# Designing a minibinder against bacterial single-stranded DNA-binding protein

The target was bacterial single-stranded DNA-binding protein.

Target sequence: MNINQLVVAGRLTKDAENSQTQKGTSMSKFRLAVNDRRNDDTLFLNVLCFGKMAEALGPHLNKGLLVGVQGKLKIDDYEDKEGVKRTSVCVMADDISLGPKNGDGASKSKSSESSDESVPF

Starting minibinder: SEDDEDEDELITLKIMKKFLEEMLEEAEAKLASGSDDESTEELAEELAEVIELLAEMIEQYEKKRAAKKS

The two are predicted to dock like this:
Amino acid sequence: MNINQLVVAGRLTKDAENSQTQKGTSMSKFRLAVNDRRNDDTLFLNVLCFGKMAEALGPHLNKGLLVGVQGKLKIDDYEDKEGVKRTSVCVMADDISLGPKNGDGASKSKSSESSDESVPF
Amino acid sequence: SEDDEDEDELITLKIMKKFLEEMLEEAEAKLASGSDDESTEELAEELAEVIELLAEMIEQYEKKRAAKKS
Repeated sequence: MNINQLVVAGRLTKDAENSQTQKGTSMSKFRLAVNDRRNDDTLFLNVLCFGKMAEALGPHLNKGLLVGVQGKLKIDDYEDKEGVKRTSVCVMADDISLGPKNGDGASKSKSSESSDESVPF
Repeated sequence: SEDDEDEDELITLKIMKKFLEEMLEEAEAKLASGSDDESTEELAEELAEVIELLAEMIEQYEKKRAAKKS
């Protein structure tokens, strides 16, 4: 049995980099900032997706967007330019979910807002 | 700081390519063992395409770095 799955939520540090292969396969690459409130630390993950998901979602993956990512984790060691050994954390996304949007009370929260606003607690 | 960003991007591209190559090897092994999973065949084709794109991006970055140093 081989199980490799990671689920994280975070915000994009920059707009995603979107590319396309010669045969038309889309690729989207971005970096997430995931806050660890216990340590007041931020974790950074490099995320890659491709295919239909990258084609559909890539144009919407903008700086600051909260997203959930489920995918395969790869941790790899490398040396930085000072020769210090470092660790890279990459995620190959299987699923990307756009999180509840801050200030998105216009669109996606319409069904939720109408219910929640009617019941004040 | 521009040199730091270029170095980080190049390293990231290489790690992602290595990761995809491992995934492709796994997909090919699954297909070789007699799997008739259509999604695995599609995945292997897409992986090969993206690996090639990443290799091209790495090469372009390396050319830019070499030109900068000359």

All structures and binding effects described here came from computation, and none was measured.

Round 1. Swapping the binder's I to T at position 15 and L to N at position 47 was predicted to leave the stability of the complex about unchanged. T15, on helix 1, still packed against the target's D76 and C90 and added a hydrogen bond to S88. On helix 2, N47 only grazed the target's F50, where leucine had packed. A gain may have offset a loss. The starting design remained the template, the best design so far.

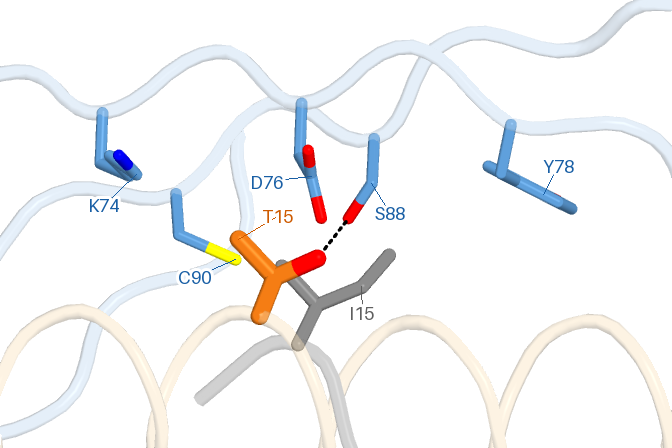
The I to T swap at binder position 15 near target D76, S88 and C90, with the old side chain gray, the new one orange and target residues blue. Only one of the repeated predictions is pictured each time, with dashes for its possible hydrogen bonds; the text goes by what most predictions agree on, which may be fewer bonds.

Round 2. Three swaps, F to M at position 19, M to N at 23 and L to K at 53, were together predicted to stabilize the complex. M19 kept the phenylalanine's contacts with target K74, C90 and M92, gave up K72 and L73, and reached V91. N23 stayed on the target's M92, while K53 added Q20 to the leucine's partners, T21 and M27. Flexible methionine may fit this strand surface better than a rigid ring, though no swap was tested alone. This became the template.

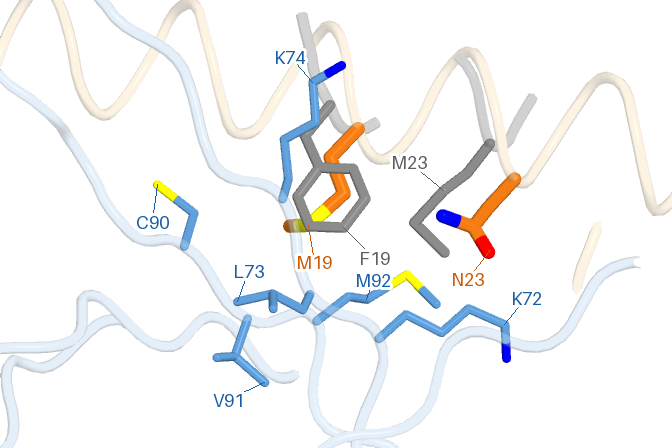
F to M at binder position 19 and M to N at 23, with target K74, C90, V91 and M92.

Round 3. With E to M at position 7 and I to Y at 15, the complex was predicted to be about as stable as before. Near the start of helix 1, M7 lost the glutamate's contact with target K81. Y15 stayed against the target's D76 and traded C90 for S88, so a ring could be accommodated there, without evident benefit. Neither swap was kept.

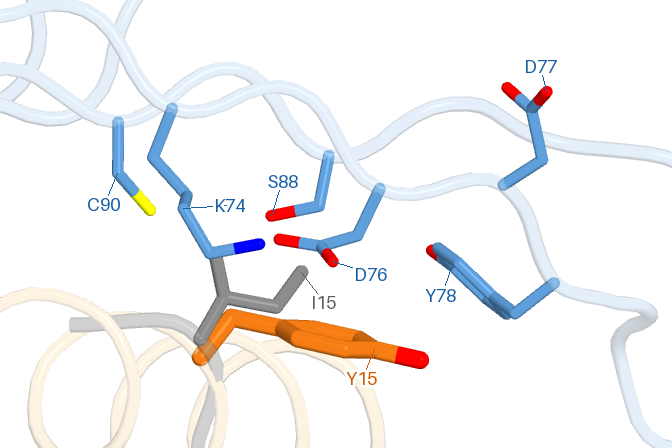
I to Y at binder position 15, with target D76, S88 and C90.

Round 4. K to Y at position 18 and L to Y at 54 were predicted to destabilize the complex severely. The binder could no longer be placed reliably on the target. In the template, K18 had lain against the target's K74, despite their like charges, and L54 against M27. Either bulky, hydroxyl-bearing ring might have disturbed the fit, but there were no dependable new contacts to say which. The template stood.

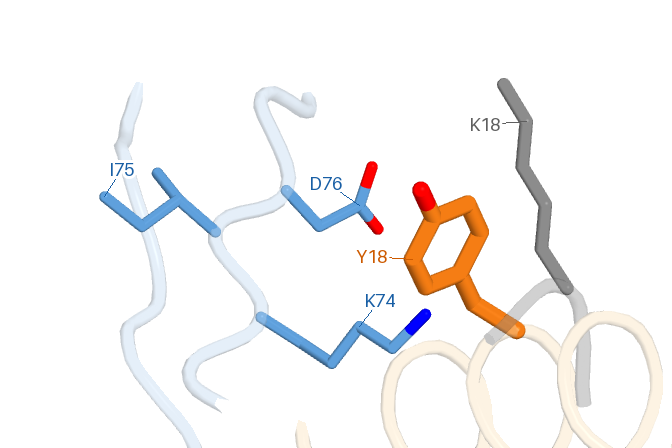
K to Y at binder position 18, with target K74, I75 and D76.

Round 5. The next variant combined L to M at position 13, M to R at 16 and K to L at 53, and was predicted to destabilize the complex greatly. No trustworthy binding arrangement emerged. L13 had rested on target K29, and M16 had been tucked among K29, N46, V47, L48 and C90. Since leucine at 53 had served in the starting design, the likeliest culprit was the arginine, a charge introduced into a largely nonpolar site beside a lysine. All three were discarded.

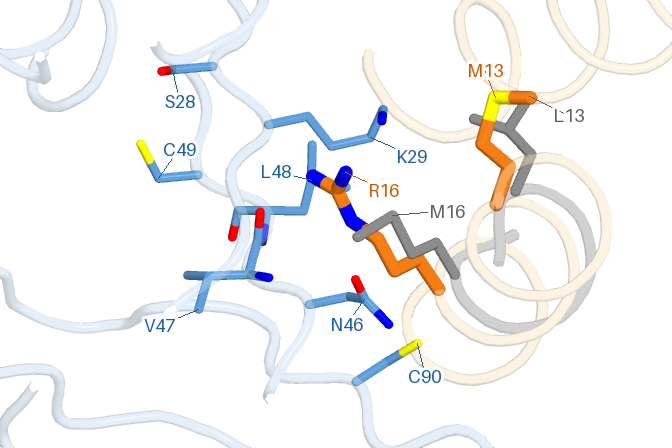
M to R at binder position 16 and L to M at 13, laid onto the template's pose, with target K29, N46, L48 and C90.

Round 6. Little change in stability was predicted for D to L at position 8 with K to N at 53. L8 packed on the target's Y78, replacing the aspartate's hydrogen bond to it. The shorter N53 let go of target Q20 but held T21 and M27, suggesting that a positive charge was not essential here. The template was unchanged.

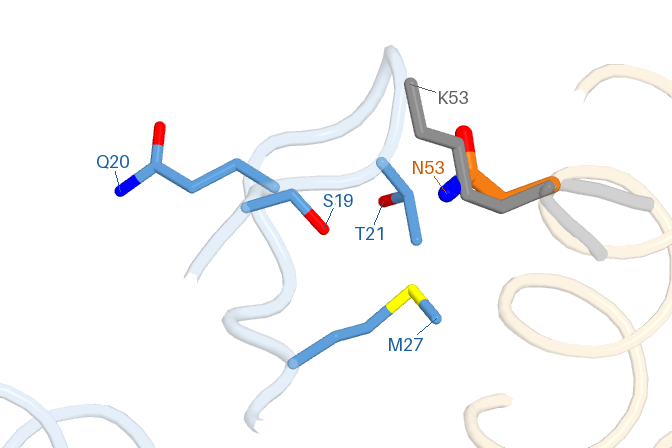
K to N at binder position 53, with target Q20, T21 and M27.

Round 7. Changing E to K at position 46 and M to L at 57, both on helix 2, was predicted to destabilize the complex. K46 kept the contact with target F50 and even gained packing and a hydrogen bond with T25. L57, like the methionine, hardly reached the target. These contacts did not explain the setback, and the pair was dropped.

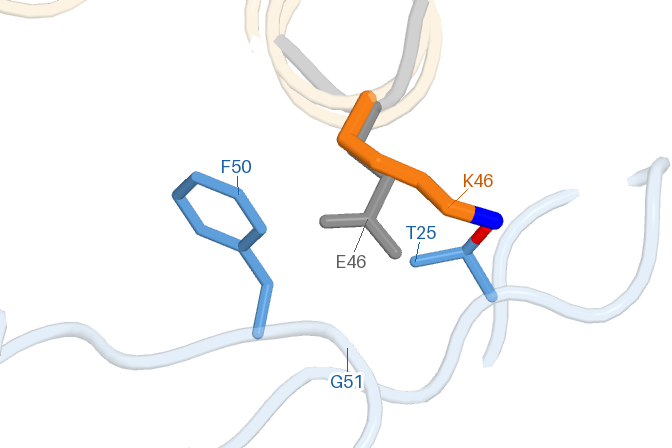
E to K at binder position 46, with target T25, F50 and G51.

Round 8. E to Y at position 9, I to Y at 15 and V to F at 50 were predicted to destabilize the complex sharply. The binder's position became too uncertain to read. Y15 had been tolerated in round 3, which pointed toward the other two swaps. Tyrosine at 9 could not keep the salt bridge to target K29, and phenylalanine may have been too large where the binder's V50 had nestled against the target's M27 and F50. None was retained.

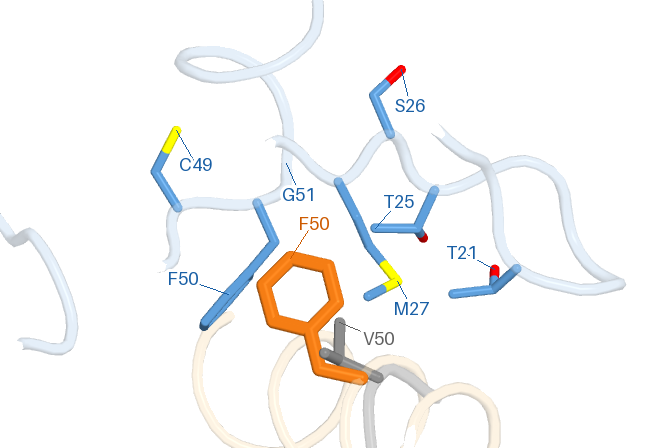
V to F at binder position 50, laid onto the template's pose, with target T25, M27 and F50.

Round 9. The pairing of E to L at position 7 with I to V at 11 had essentially no predicted effect on stability. L7 left the target's K81 for Y78 and D80, and V11 still packed on Y78 despite being one carbon smaller. This end of helix 1 seemed forgiving. The round 2 design remained the template.

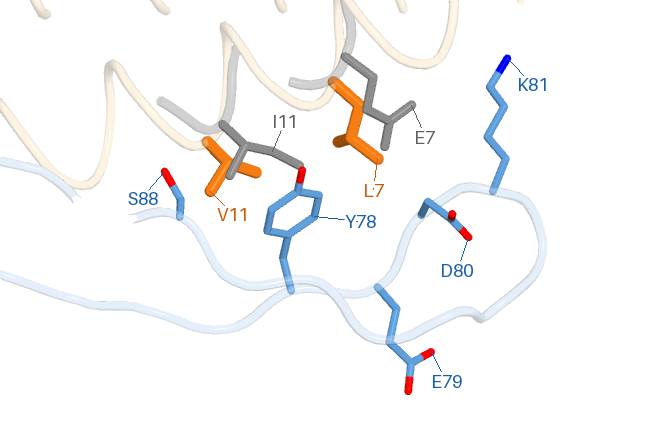
E to L at binder position 7 and I to V at 11, with target Y78, D80 and K81.

Round 10. A large destabilization was predicted for K to E at position 18, V to Y at 50 and K to H at 53. E18 sat close to the target's D76, a likely repulsion. Y50 touched target F50 but lost M27, while H53 kept T21 and M27, lost Q20 and hydrogen-bonded to S19. The binder's L43 and L47 both came off F50, as though the larger ring at 50 had pried helix 2 away. The variant was set aside.

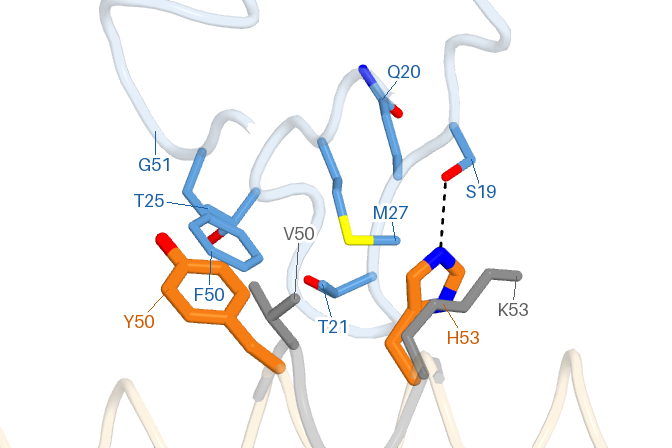
K to H at binder position 53 and V to Y at 50, with target S19, T21, M27 and F50.

Round 11. M to F at position 16 and N to I at 23 were predicted neither to stabilize nor to destabilize the complex appreciably. F16 occupied much of the methionine's site, losing target K29 and gaining V91, while I23 only brushed K72 and M92. The binder's M19 slipped off C90 and V91, and its L20 off L48, so the ring may have fitted at its neighbors' expense. The template stayed.

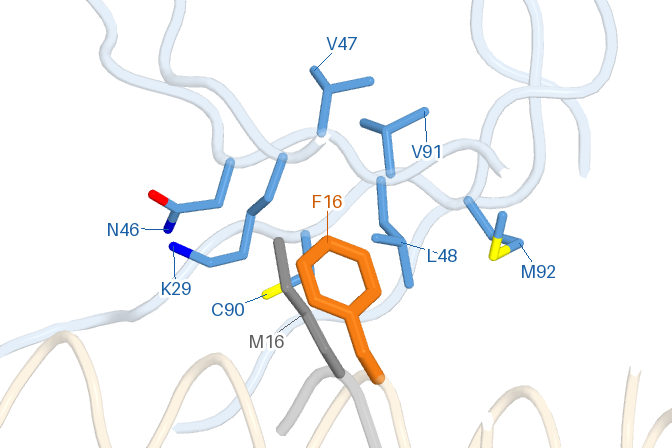
M to F at binder position 16, with target N46, V47, L48, C90 and V91.

Round 12. Together, E to Y at position 9, L to M at 13 and L to D at 47 were predicted to destabilize the complex markedly. Y9 hydrogen-bonded to target E17 and packed on K29, but the salt bridge was gone. M13 lost K29, and the binder's M16 lost both K29 and N46. D47 scarcely met the target's F50, an aromatic surface poorly suited to a carboxylate. Both helices may therefore have loosened, and nothing was carried forward.

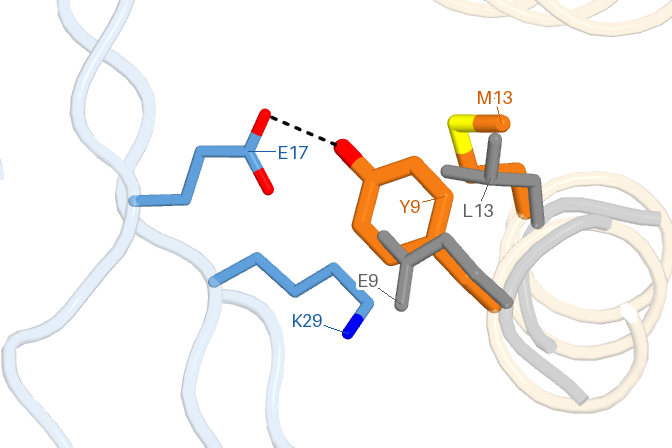
E to Y at binder position 9 and L to M at 13, with target E17 and K29.

Round 13. For L to K at position 20, E to M at 49 and K to F at 53, the prediction was a strongly destabilized complex. No credible placement of the binder was found. Lysine brought a charge to where L20 had packed on target L48 and M92, and methionine could not reproduce E49's hydrogen bonds to T21 and T25. The ring at 53 might also have crowded the target's T21 and M27. Any of these could have mattered, and the template was kept.

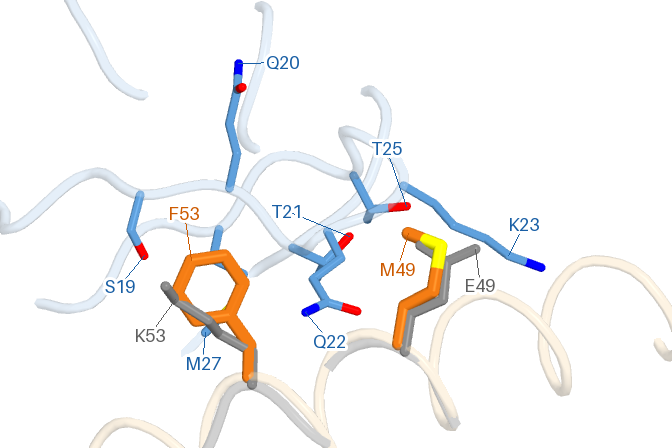
K to F at binder position 53 and E to M at 49, laid onto the template's pose, with target T21, K23, T25 and M27.

Round 14. E to D at position 7 with L to F at 54 left the predicted stability much as it was. D7 formed a salt bridge with target K81, and F54 kept M27 while reaching L48. A ring thus fitted at 54, hinting that the trouble in round 4 lay with the tyrosine's hydroxyl or with position 18. Neither swap was adopted.

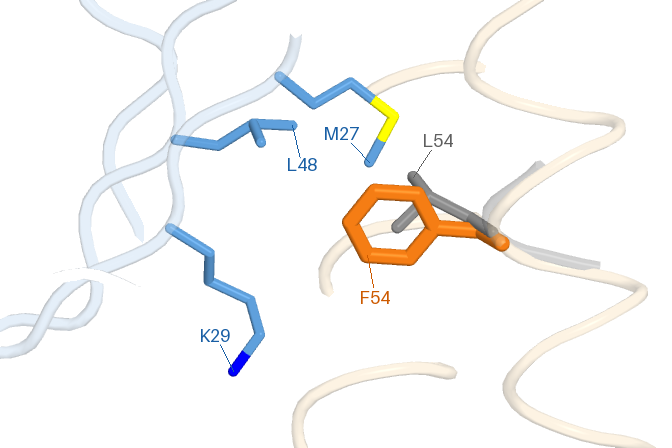
L to F at binder position 54, with target M27, K29 and L48.

Round 15. Combining E to D at position 7, L to S at 47 and E to N at 56 was predicted to destabilize the complex. D7 made no lasting contact this time, and N56 lost a marginal one with target Q22. S47 had little hold on the target's F50, and the binder's L20 and N23 lost L48 and M92, respectively. Thinner nonpolar packing was a plausible cause, although asparagine at 47 had been tolerated in round 1. The template did not change.

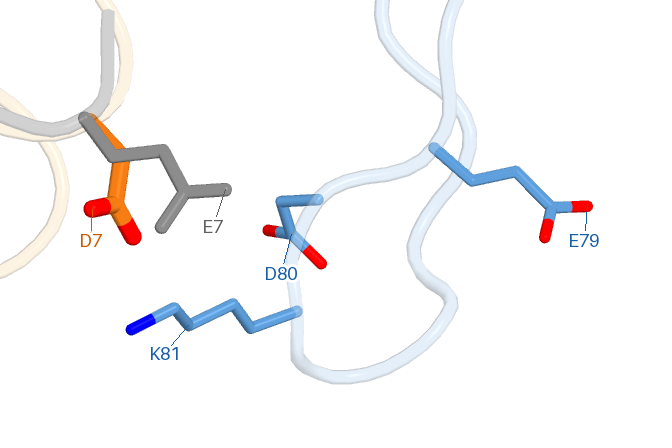
E to D at binder position 7, with target E79, D80 and K81.

Round 16. D to R at position 8 and K to Y at 68 were predicted to stabilize the complex. R8 gave up the hydrogen bond to target Y78 and lay near the like-charged R31, while position 68, at the far end of helix 2, had no steady contact before or after. Elsewhere, the binder's E7 gained packing on target D80, and its K69 no longer sat near K81. The swapped residues' own contacts did not account for the gain, which may have been indirect. Both swaps entered the template.

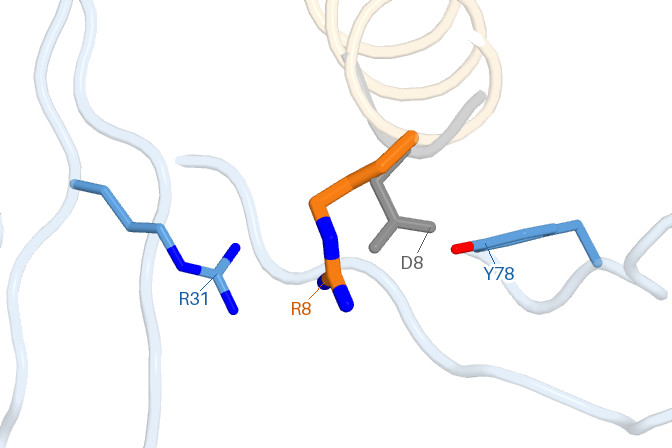
D to R at binder position 8, with target R31 and Y78.

Round 17. R to E at position 8 together with M to I at 19 was predicted to destabilize the complex. E8 turned the like-charge encounter with target R31 into a salt bridge, and I19 touched the same K74, C90, V91 and M92 as methionine had, so the contacts offered no clear explanation. Branched isoleucine may have fitted less comfortably, or arginine may have helped indirectly. R8 and M19 stayed in the template.

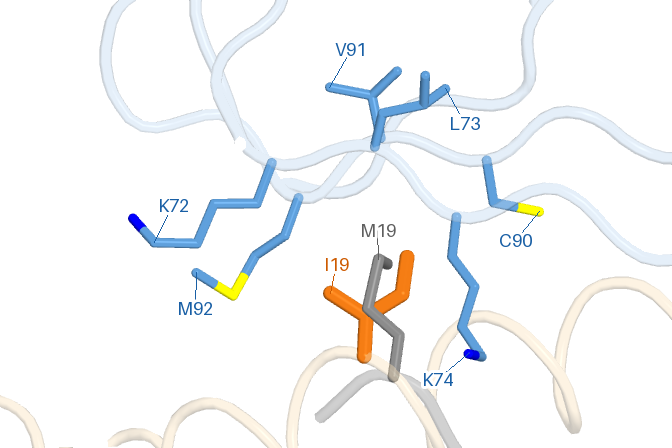
M to I at binder position 19, with target K74, C90, V91 and M92.

Round 18. The swaps E to L at position 7, N to V at 23 and L to M at 47 made no real difference to the predicted stability. L7 packed on target Y78 and D80 but lost the glutamate's hydrogen bond to the K81 backbone. V23 added the target's K72 to M92, and M47 preserved the packing on F50. Nonpolar side chains seemed acceptable at all three positions, but these were not taken up.

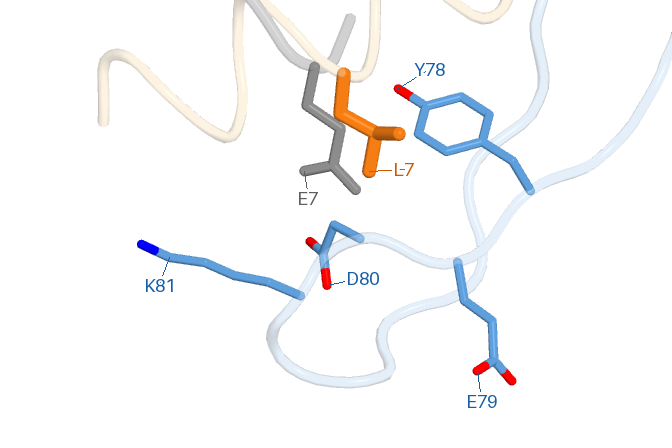
E to L at binder position 7, with target Y78, D80 and K81.

Round 19. I to T at position 15 and K to R at 17 were predicted to stabilize the complex. T15 kept the isoleucine's packing on target K74, D76 and C90, added S88, and hydrogen-bonded to both D76 and S88. The binder's K18 shifted from the like-charged K74 into a salt bridge with D76, while position 17 had no steady contact as either residue. Threonine, with a methyl for packing and a hydroxyl for bonding, probably suited this partly polar patch, and its benefit may have been masked in round 1. It was never tested alone, however. Both swaps were kept.

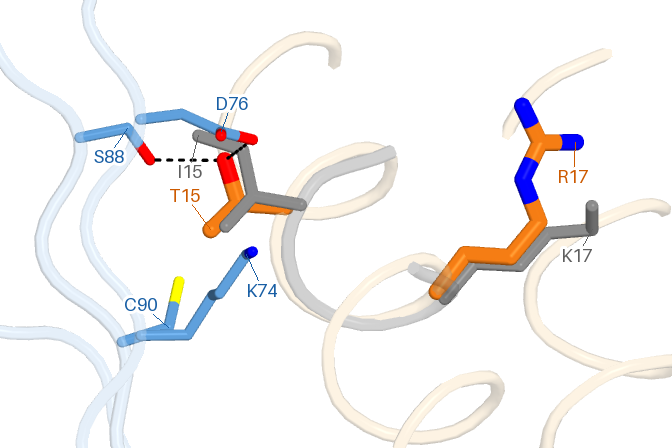
I to T at binder position 15 and K to R at 17, with target K74, D76, S88 and C90.

The round 19 design was the best of the run, carrying the swaps from rounds 2, 16 and 19. Its interface was modelled with confidence, and its complex was predicted to be far more stable than the starting one.

Final minibinder: SEDDEDERELITLKTMRKMLEENLEEAEAKLASGSDDESTEELAEELAEVIEKLAEMIEQYEKKRAAYKS

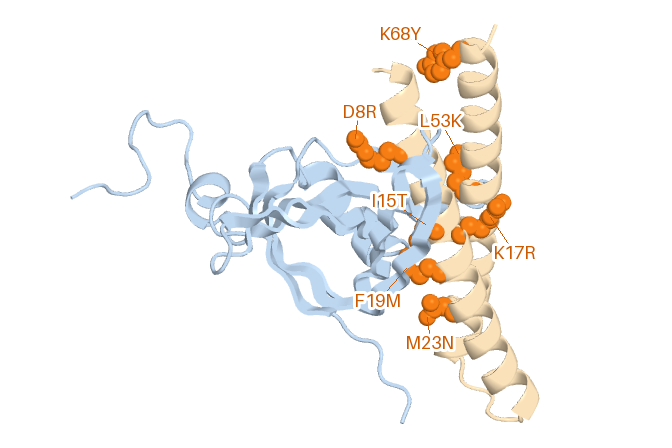
The whole final complex, with the target pale blue, the binder pale orange and side chains that differ from the start as orange spheres.

For this target, the predictions favored two helices laying nonpolar side chains across its strands. On helix 1, that meant methionine, or a comparable nonpolar residue, at 16 against target L48 and C90, methionine at 19 against C90, V91 and M92, and leucine at 20 against L48 and M92. On helix 2, it meant leucine at 43 and leucine or methionine at 47 on target F50, a compact valine at 50 against M27 and F50, and leucine or phenylalanine at 54 on M27.

Around that core, the favored design matched polar groups to polar partners: binder E9 to target K29, T15 to D76 and S88, K18 to D76, E22 to K74, and E49 to T21 and T25. Positions 7, 11 and 23 were more permissive, and 53 accepted lysine or asparagine. Arginine at 8 belonged to the favored design for reasons that remained unclear.

The predictions argued against charges at 16, 20 or 47, aromatic rings at 50, an acid at 18, and replacing the glutamates at 9 and 49. Each warning came from combined swaps, so none singles out one residue with certainty. An added hydrogen bond or salt bridge did not by itself ensure a more stable predicted complex.